The target was a DUF961 family protein from Bacillota, or possibly one domain of it.

Target sequence: MAKVMKIIPDINKTFGDLMYLGKEDRFLYVDGKKGETPTGAIYKLASSIQGGEVSVYIEGTPKEFGFMSKVSVKDVEITHRAQVSGNFANVITAINAVDIVSVDKNSSNQGNQAPGAK

The site combined an exposed strand edge with the neighbouring N-terminal segment, and the starting design was a 92-residue minibinder.

Starting sequence: GFDFKKIKELTLTEKMKSEESSIEVSVSDDKGEKKFSLTIFEDDDDTYIIALTGDGEVKEKKVKKSDLPDESNGLALSKKLTKIVMEILKNN

Modelled complex:
């Protein structure tokens, strides 16, 4: 059977499970002065498929997660920029996403604890 | 019109969404910018076809599957595609 199949990478095939390792807050500078609140963060994530750490930039108020907690990223955008210089192109790669969220480790049941308990 | 031998910058952008993933290419020179969509097709057991489509143009190149990283390594794959696209566009 002659069949032409379209090949497109996706988030799950590229990254697999992602574990939170930390983040580096990013700030806007105005007139050389660092803003008081971060405008985004570079999240350092361990990727099972990539076999190591990947850095993902996400704009917005940075989120906090537990070390090695499982997370997922939404709407990943990978950009490779090649600037031509003579016979060579210098390639810079950046990974962006629109959001990062915790992945629930276990089933939650209603009634584990009373809401608002001290 | 566009002179692919005078490319100053090539940008390959891979968007991975749950229902619509895409690979877009943008090249620029002194005159302006040109954009393509990139699609990878399986040609036969040993080859892929890399197709660039934009502005009524189609540019294709067959590549050996052994010359590309696995699709599960989408970072390495898209980085390699960036170099291949530069070759396709500069060599006509």
């Amino acid at each position: 059977m002659a069949k032409v199949m379209k090949i497109i990478p996706d988030i799950n095939k590229t990254f697999g499970d992602l574990m939170y390792l930390g983040k580096e807050d990013r700030f806007l500078y105005v007139d050389g002065k660092k803003g008081e609140t971060p405008t985004g963060a570079i999240y350092k994530l361990a990727s099972s498929i990539q076999g190591g750490e990947v850095s993902v930039y996400i704009e917005g108020t940075p989120k906090e997660f537990g070390f090695m907690s499982k997370v997922s990223v939404k709407d990943v955008e990978i950009t490779h920029r090649a600037q031509v210089s003579g016979n060579f192109a210098n390639v810079i790669t950046a990974i962006n996403a629109v959001d990062i969220v915790s992945v629930d480790k276990n089933s939650s049941n209603q009634g584990n604890q009373a809401p608002g308990a001290k | 019109g566009f002179d692919f031998k005078k490319i100053k910058e090539l940008t390959l952008t891979e968007k991975m969404k749950s229902e619509e993933s895409s690979i877009e290419v943008s090249v620029s020179d002194d005159k302006g910018e040109k954009k393509f969509s990139l699609t990878i097709f399986e040609d036969d057991d040993d080859t892929y076809i890399i197709a660039l489509t934009g502005d009524g143009e189609v540019k294709e190149k067959k590549v050996k599957k052994s010359d590309l990283p696995d699709e599960s390594n989408g970072l390495a794959l898209s980085k390699k595609l960036t170099k291949i696209v530069m070759e396709i566009l500069k060599n006509n």

The binder's first strand paired with target V76 to V84 through backbone hydrogen bonds. Its helix lay against target Q50, I78 and H80, and its third strand met target V4 and I7. All structures and outcomes described here were computed, not measured.

## Variant 1: T13Q/M16F/G74N

On the binder's first strand, T13 touched target E77 and M16 nestled among target P9, D10, I11, T14 and I78, while helix residue G74 made little contact. The variant ranked far worse than the start. Q13 hydrogen-bonded to target T79, but F16 lost target I78 and the backbone bond to V76, and the helix loosened from target H80. Disturbed pairing may have contributed, though no single change could be blamed.

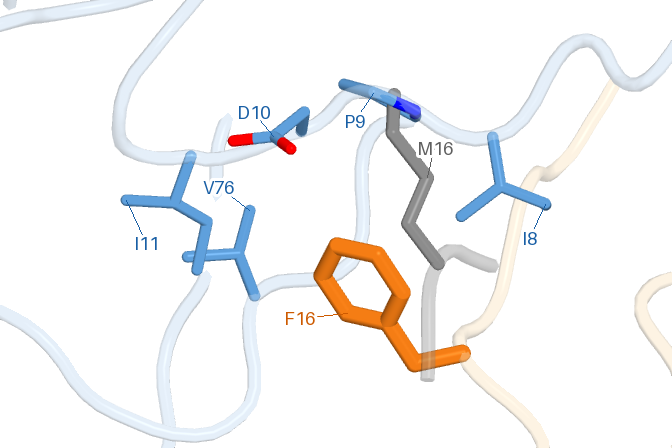
M16F near target P9, I11 and V76, with the old binder laid onto the new pose (old side chain gray, new orange, target residues blue). Only one of the repeated predictions is pictured each time, with dashes for its possible hydrogen bonds; the text follows the consensus of the predictions, so the two can differ.

## Variant 2: K8R/E14G

Binder K8 and E14 paired with the backbone of target V84 and I78, and E14 also rested on target P9. Together the changes were predicted to be very harmful. Both backbone bonds survived, but G14 no longer reached P9. Glycine's flexibility may have destabilised the pairing strand.

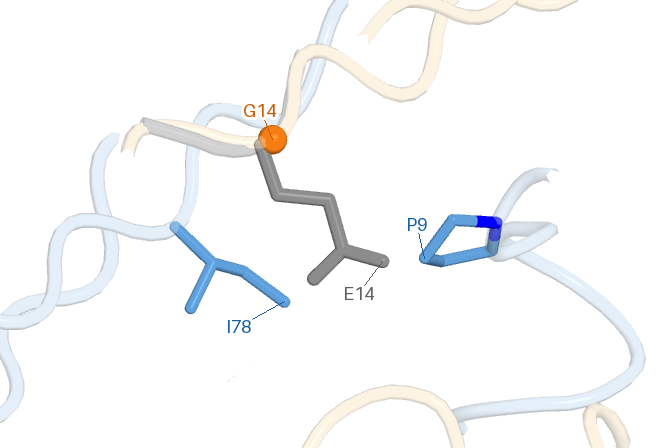
E14G beside target P9 and I78.

## Variant 3: E9Q/L10P/E14Q

Binder E9 hydrogen-bonded to target Q83, while L10 and E14 paired with target A82 and I78. This combination ranked far worse. Q9 lost its hydrogen bond and Q14 left target P9. Although P10 kept a backbone bond to target A82, proline lacks an amide hydrogen and probably suited the strand poorly.

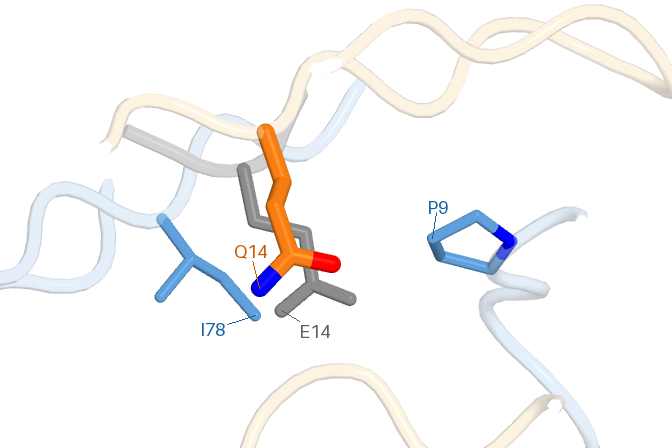
E14Q with target P9 and I78.

## Variant 4: T11N/K15M/T82Q

Binder T11 only grazed the target strand, K15 lay against target E77, and T82 against target H80. The result ranked far worse, and the binder could not be placed reliably, so no contacts were available to explain it.

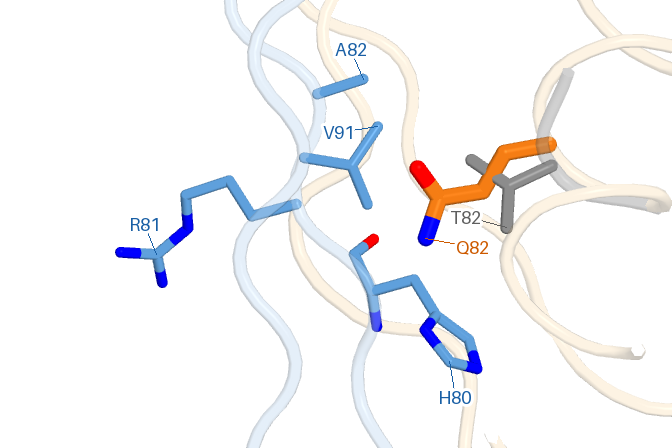
T82Q near target H80, A82 and V91, with the variant laid onto the earlier pose.

## Variant 5: E9M/L12I/M16Q

Binder E9 contacted target Q83, L12 paired with target H80, and M16 filled the patch around target P9, I11 and I78. Replacing all three was predicted to do substantial harm. Backbone pairing held, but M9 lost the hydrogen bond to target Q83 and Q16 lost all of methionine's packing. A polar amide was probably a poor match for that largely hydrophobic patch.

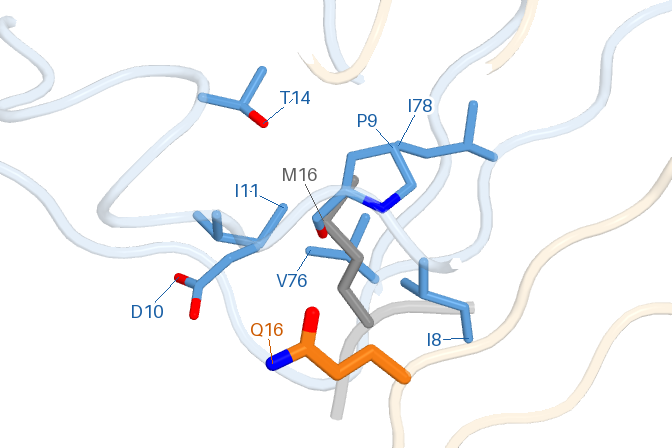
M16Q among target P9, I11, V76 and I78.

## Variant 6: E14Y/I40E/F41W

Binder E14, I40 and F41 touched target P9, I7 and V4, respectively. The variant ranked far below the start. Y14 spread across target I7, I8 and P9, and W41 shifted to target K3. E40 put a charge against hydrophobic target I7, a cost that may have outweighed the added packing.

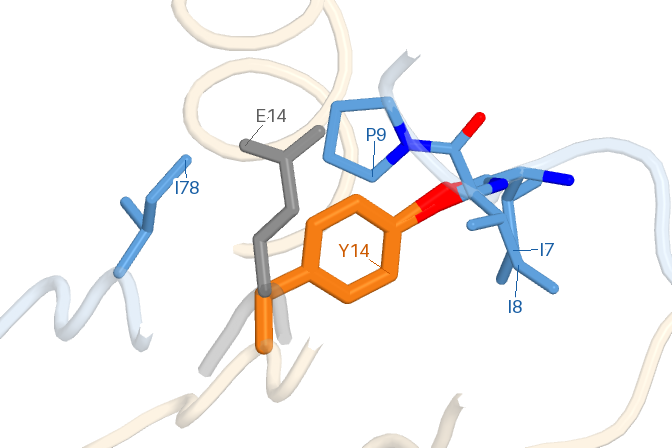
E14Y alongside target I7, I8, P9 and I78.

## Variant 7: S72G/K90R

Binder S72, in the loop before the helix, lightly brushed target K13, T14, I49 and Q50, while K90 sat loosely near target V84 and G86. The pair ranked better and was carried forward as the best design so far. The backbone of G72 hydrogen-bonded to target D10 and T14, whereas R90 stayed peripheral. The loop may have settled closer to the target, but neither change was tested alone.

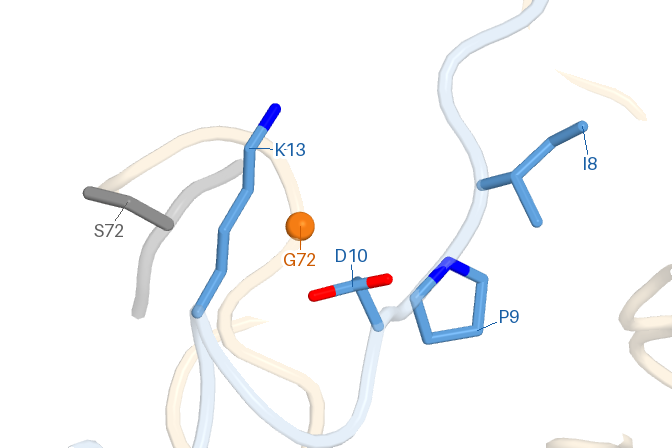
S72G near target P9, D10 and K13, with the old binder laid onto the new pose.

## Variant 8: E14M/G72S

Binder E14 rested on target P9, and G72 held the new bonds to target D10 and T14. The changes were predicted to be harmless but brought no gain and were not kept. M14 preserved the contacts of E14, and the restored serine made both loop bonds, so those bonds did not require glycine.

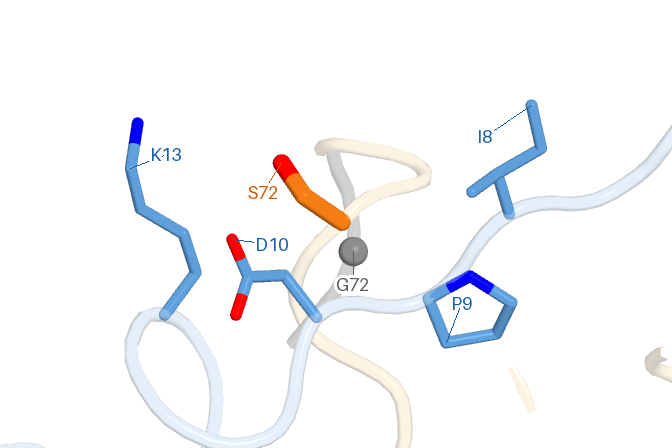
G72S beside target P9, D10 and K13.

## Variant 9: K17H/E71W/L77M

Binder K17 lay against target D75 and E71 against target I7, which binder L77 scarcely reached. This variant ranked worse than the best design so far. H17 kept its contact, W71 added target M5, and M77 found no lasting partner. Binder S21 and I23 lost contacts with target P9, suggesting an unfavourable shift along the target's N-terminal segment.

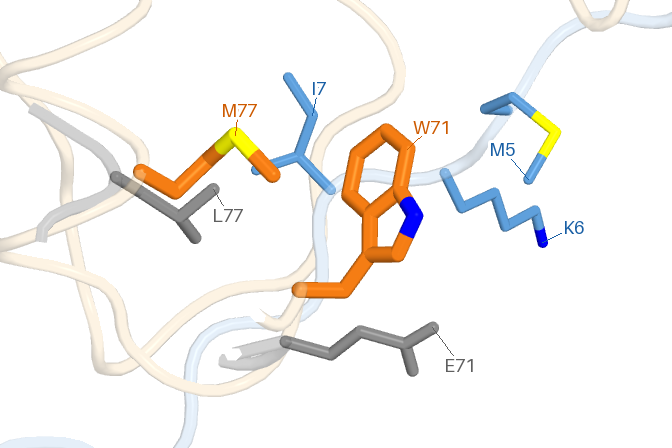
E71W/L77M with target M5, K6 and I7.

## Variant 10: K15R/S21Q/N73K

Binder K15 touched target E77, S21 hydrogen-bonded to the backbone of target P9, and N73 to target Q50. The ranking was essentially unchanged, and the changes were dropped. R15 formed a salt bridge with E77, while Q21 and K73 traded their hydrogen bonds for packing against target I8 and K13. Gains and losses may have cancelled.

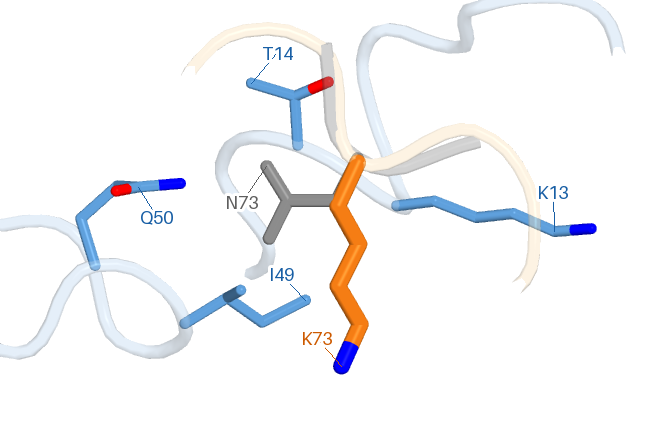
N73K near target K13, T14, I49 and Q50.

## Variant 11: L10I/E14G/F41M

Binder L10 paired with target A82, E14 touched target P9, and F41 covered target V4. The set was predicted to be harmful. I10 added packing against A82 and M41 kept V4, but G14 lost P9 and binder E9 let go of target Q83. As in variant 2, glycine may have loosened the strand.

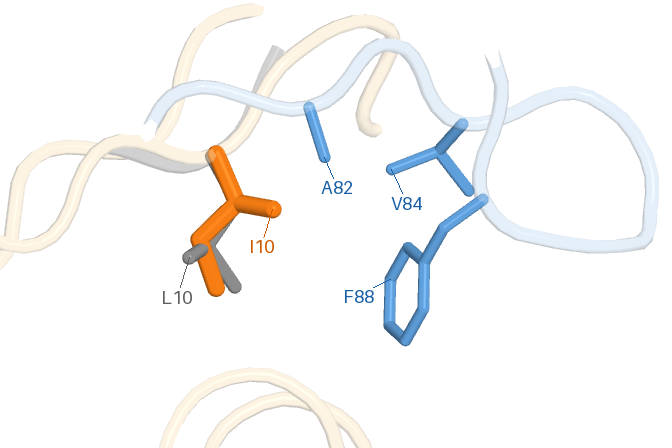
L10I beside target A82, V84 and F88.

## Variant 12: E14D/M16F/L77F

Binder E14 and M16 both touched target P9, with L77 at the fringe of target I7. The variant ranked about level with the best design so far and was not adopted. D14 lost P9, while F77 gained packing against I7. Unlike in variant 1, F16 retained target I78 and the backbone bond to V76, suggesting that the patch could accept an aromatic ring in some settings.

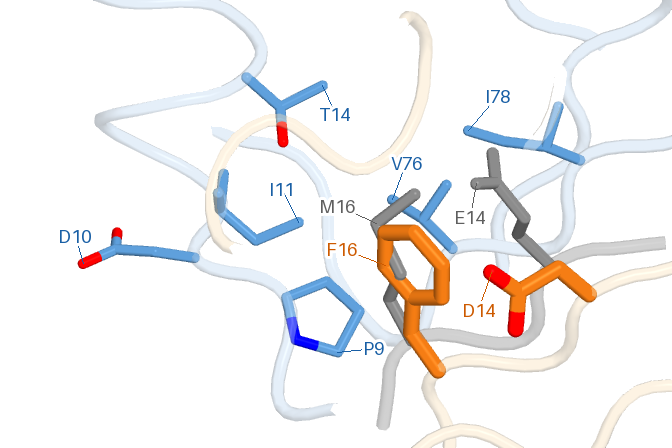
M16F/E14D among target P9, I11, V76 and I78.

## Variant 13: L10F/G74D/L75V

Binder L10 paired with target A82, the backbone of G74 bonded to target T14, and L75 reached target T14, Q50, I78 and I95. The ranking fell sharply. F10 and D74 both gained packing, but V75 was left almost out of contact. Valine, shorter and less suited to a helix, probably could not fill leucine's place.

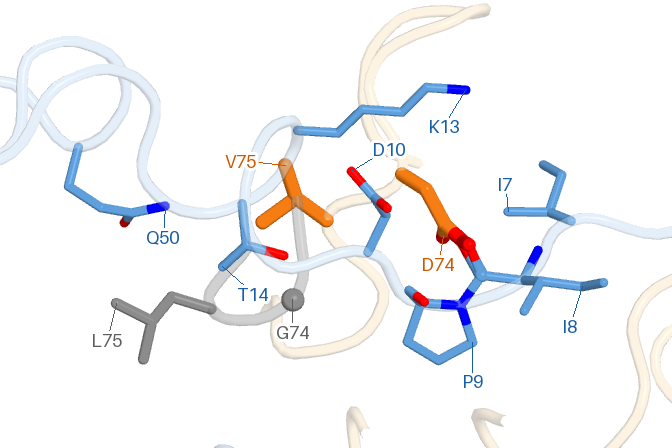
L75V/G74D near target P9, T14 and Q50, with the old binder laid onto the new pose.

## Variant 14: K15P/L75M

Binder K15 lay on target E77, and L75 sat among target Q50, I78 and I95. These changes were predicted to be very harmful, and no dependable binding arrangement emerged. Proline may have disrupted the pairing strand, though its effect could not be separated from that of M75.

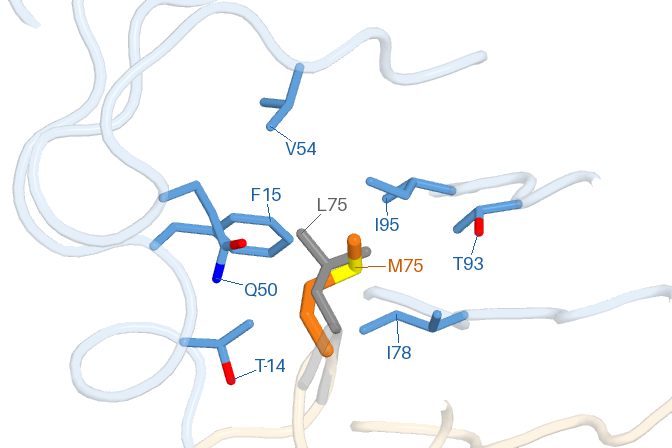
L75M with target T14, Q50, I78 and I95.

## Variant 15: E14D/S18P/E42D

Binder E14 touched target P9, S18 skimmed target D75, and E42 paired with the backbone of target M5. The combination ranked worse. D14 lost P9, P18 made little contact, and D42 paired with target K3 instead. Since E14D had been tolerated in variant 12, the stiffer loop or shifted pairing may have mattered more.

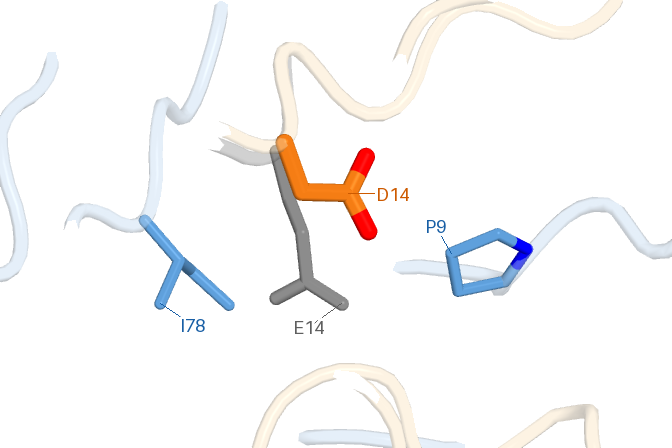
E14D next to target P9 and I78.

## Variant 16: E9V/L10Q

Binder E9 hydrogen-bonded to target Q83, and L10 paired with target A82. Changing both ranked far worse and left the binder's position uncertain. Reversing the strand's polar and hydrophobic pattern was a possible cause, but no contacts could confirm it.

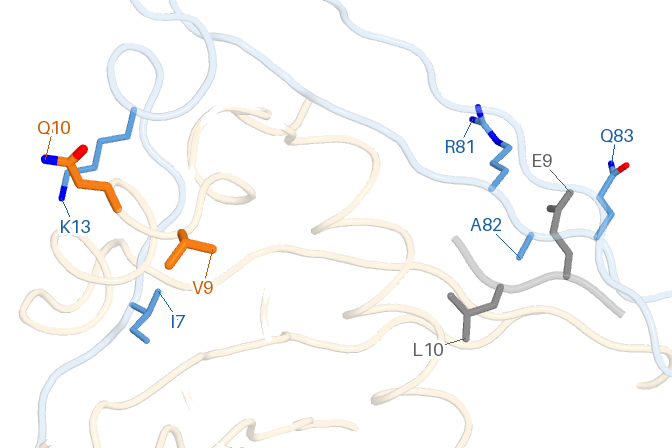
L10Q/E9V near target R81, A82 and Q83, with the variant laid onto the earlier pose.

## Variant 17: S21A/E71Q/K79R

Binder S21 hydrogen-bonded to target P9, E71 lay against target I7, and K79 only grazed target H80. The changes were predicted to be helpful, and this became the best design so far. A21 still touched P9 without the hydrogen bond, and Q71 stayed on I7. Binder S78 and the backbone of R79 bonded to H80, and binder M86 regained target V84. A better-seated helix or the removal of a charge beside I7 could explain the shared gain.

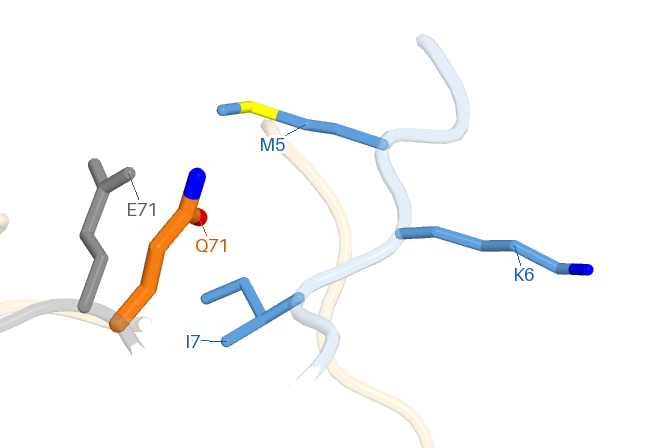
E71Q beside target M5, K6 and I7.

## Variant 18: M16P/E20G/K35R

Binder M16 occupied the patch around target P9, I11 and I78 and paired with target V76, while E20 and K35 had no persistent target contact. The variant ranked far worse. G20 and R35 remained off the interface, and P16 touched only V76, without the backbone bond. Losing packing and pairing together was the likeliest cause.

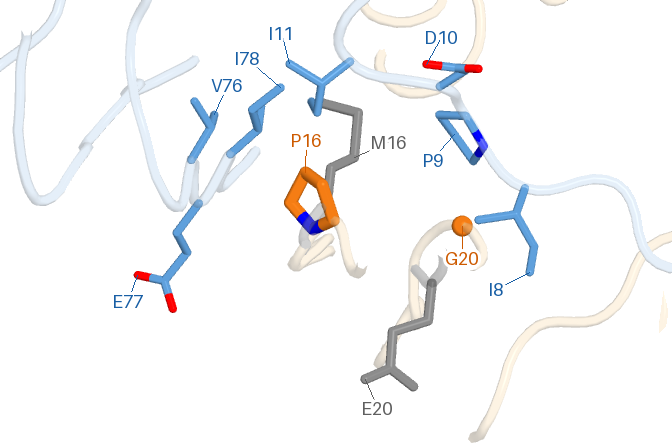
M16P/E20G with target P9, I11, V76 and I78.

## The final design

The best design overall was variant 17, which carried S21A/E71Q/S72G/K79R/K90R. It ranked better than the start and had a confidently predicted interface.

Final sequence: GFDFKKIKELTLTEKMKSEEASIEVSVSDDKGEKKFSLTIFEDDDDTYIIALTGDGEVKEKKVKKSDLPDQGNGLALSRKLTKIVMEILRNN

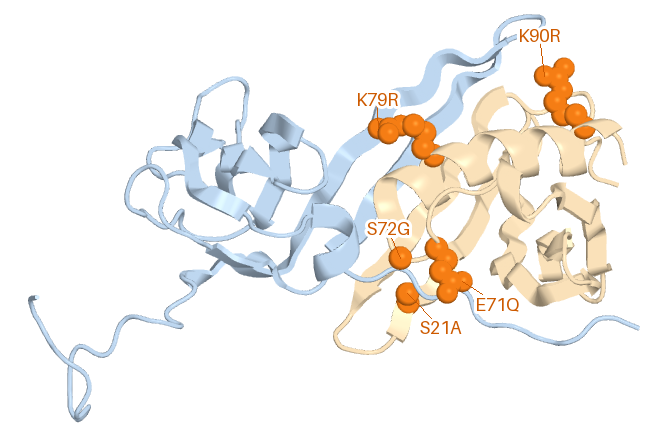
The final complex, with the target pale blue, the binder pale orange and side chains that differ from the start as orange spheres.

## What this target wants

The predictions favoured an intact binder strand, with positions 8, 10, 12, 14 and 16 pairing with target V84, A82, H80, I78 and V76. Every variant that put proline or glycine in this strand ranked worse, although each carried other changes too. Glutamate at binder position 9 suited target R81 and Q83, while position 14 tolerated methionine or aspartate in some combinations.

Two hydrophobic binder residues appeared to anchor the interface. Position 16 favoured a large nonpolar side chain, methionine or sometimes phenylalanine, against target P9, I11 and I78. Position 75 favoured leucine against target Q50 and I78. Around them, the best-ranked design had a small residue at 21, uncharged residues at 40 and 71 against target I7, backbone bonds from position 72 to target D10 and T14, and helix positions 78, 79 and 82 on target H80.

The predictions argued against a polar residue at binder position 16, a shorter one at 75, or a charge at 40. Extra packing elsewhere did not rescue variants that lost either anchor.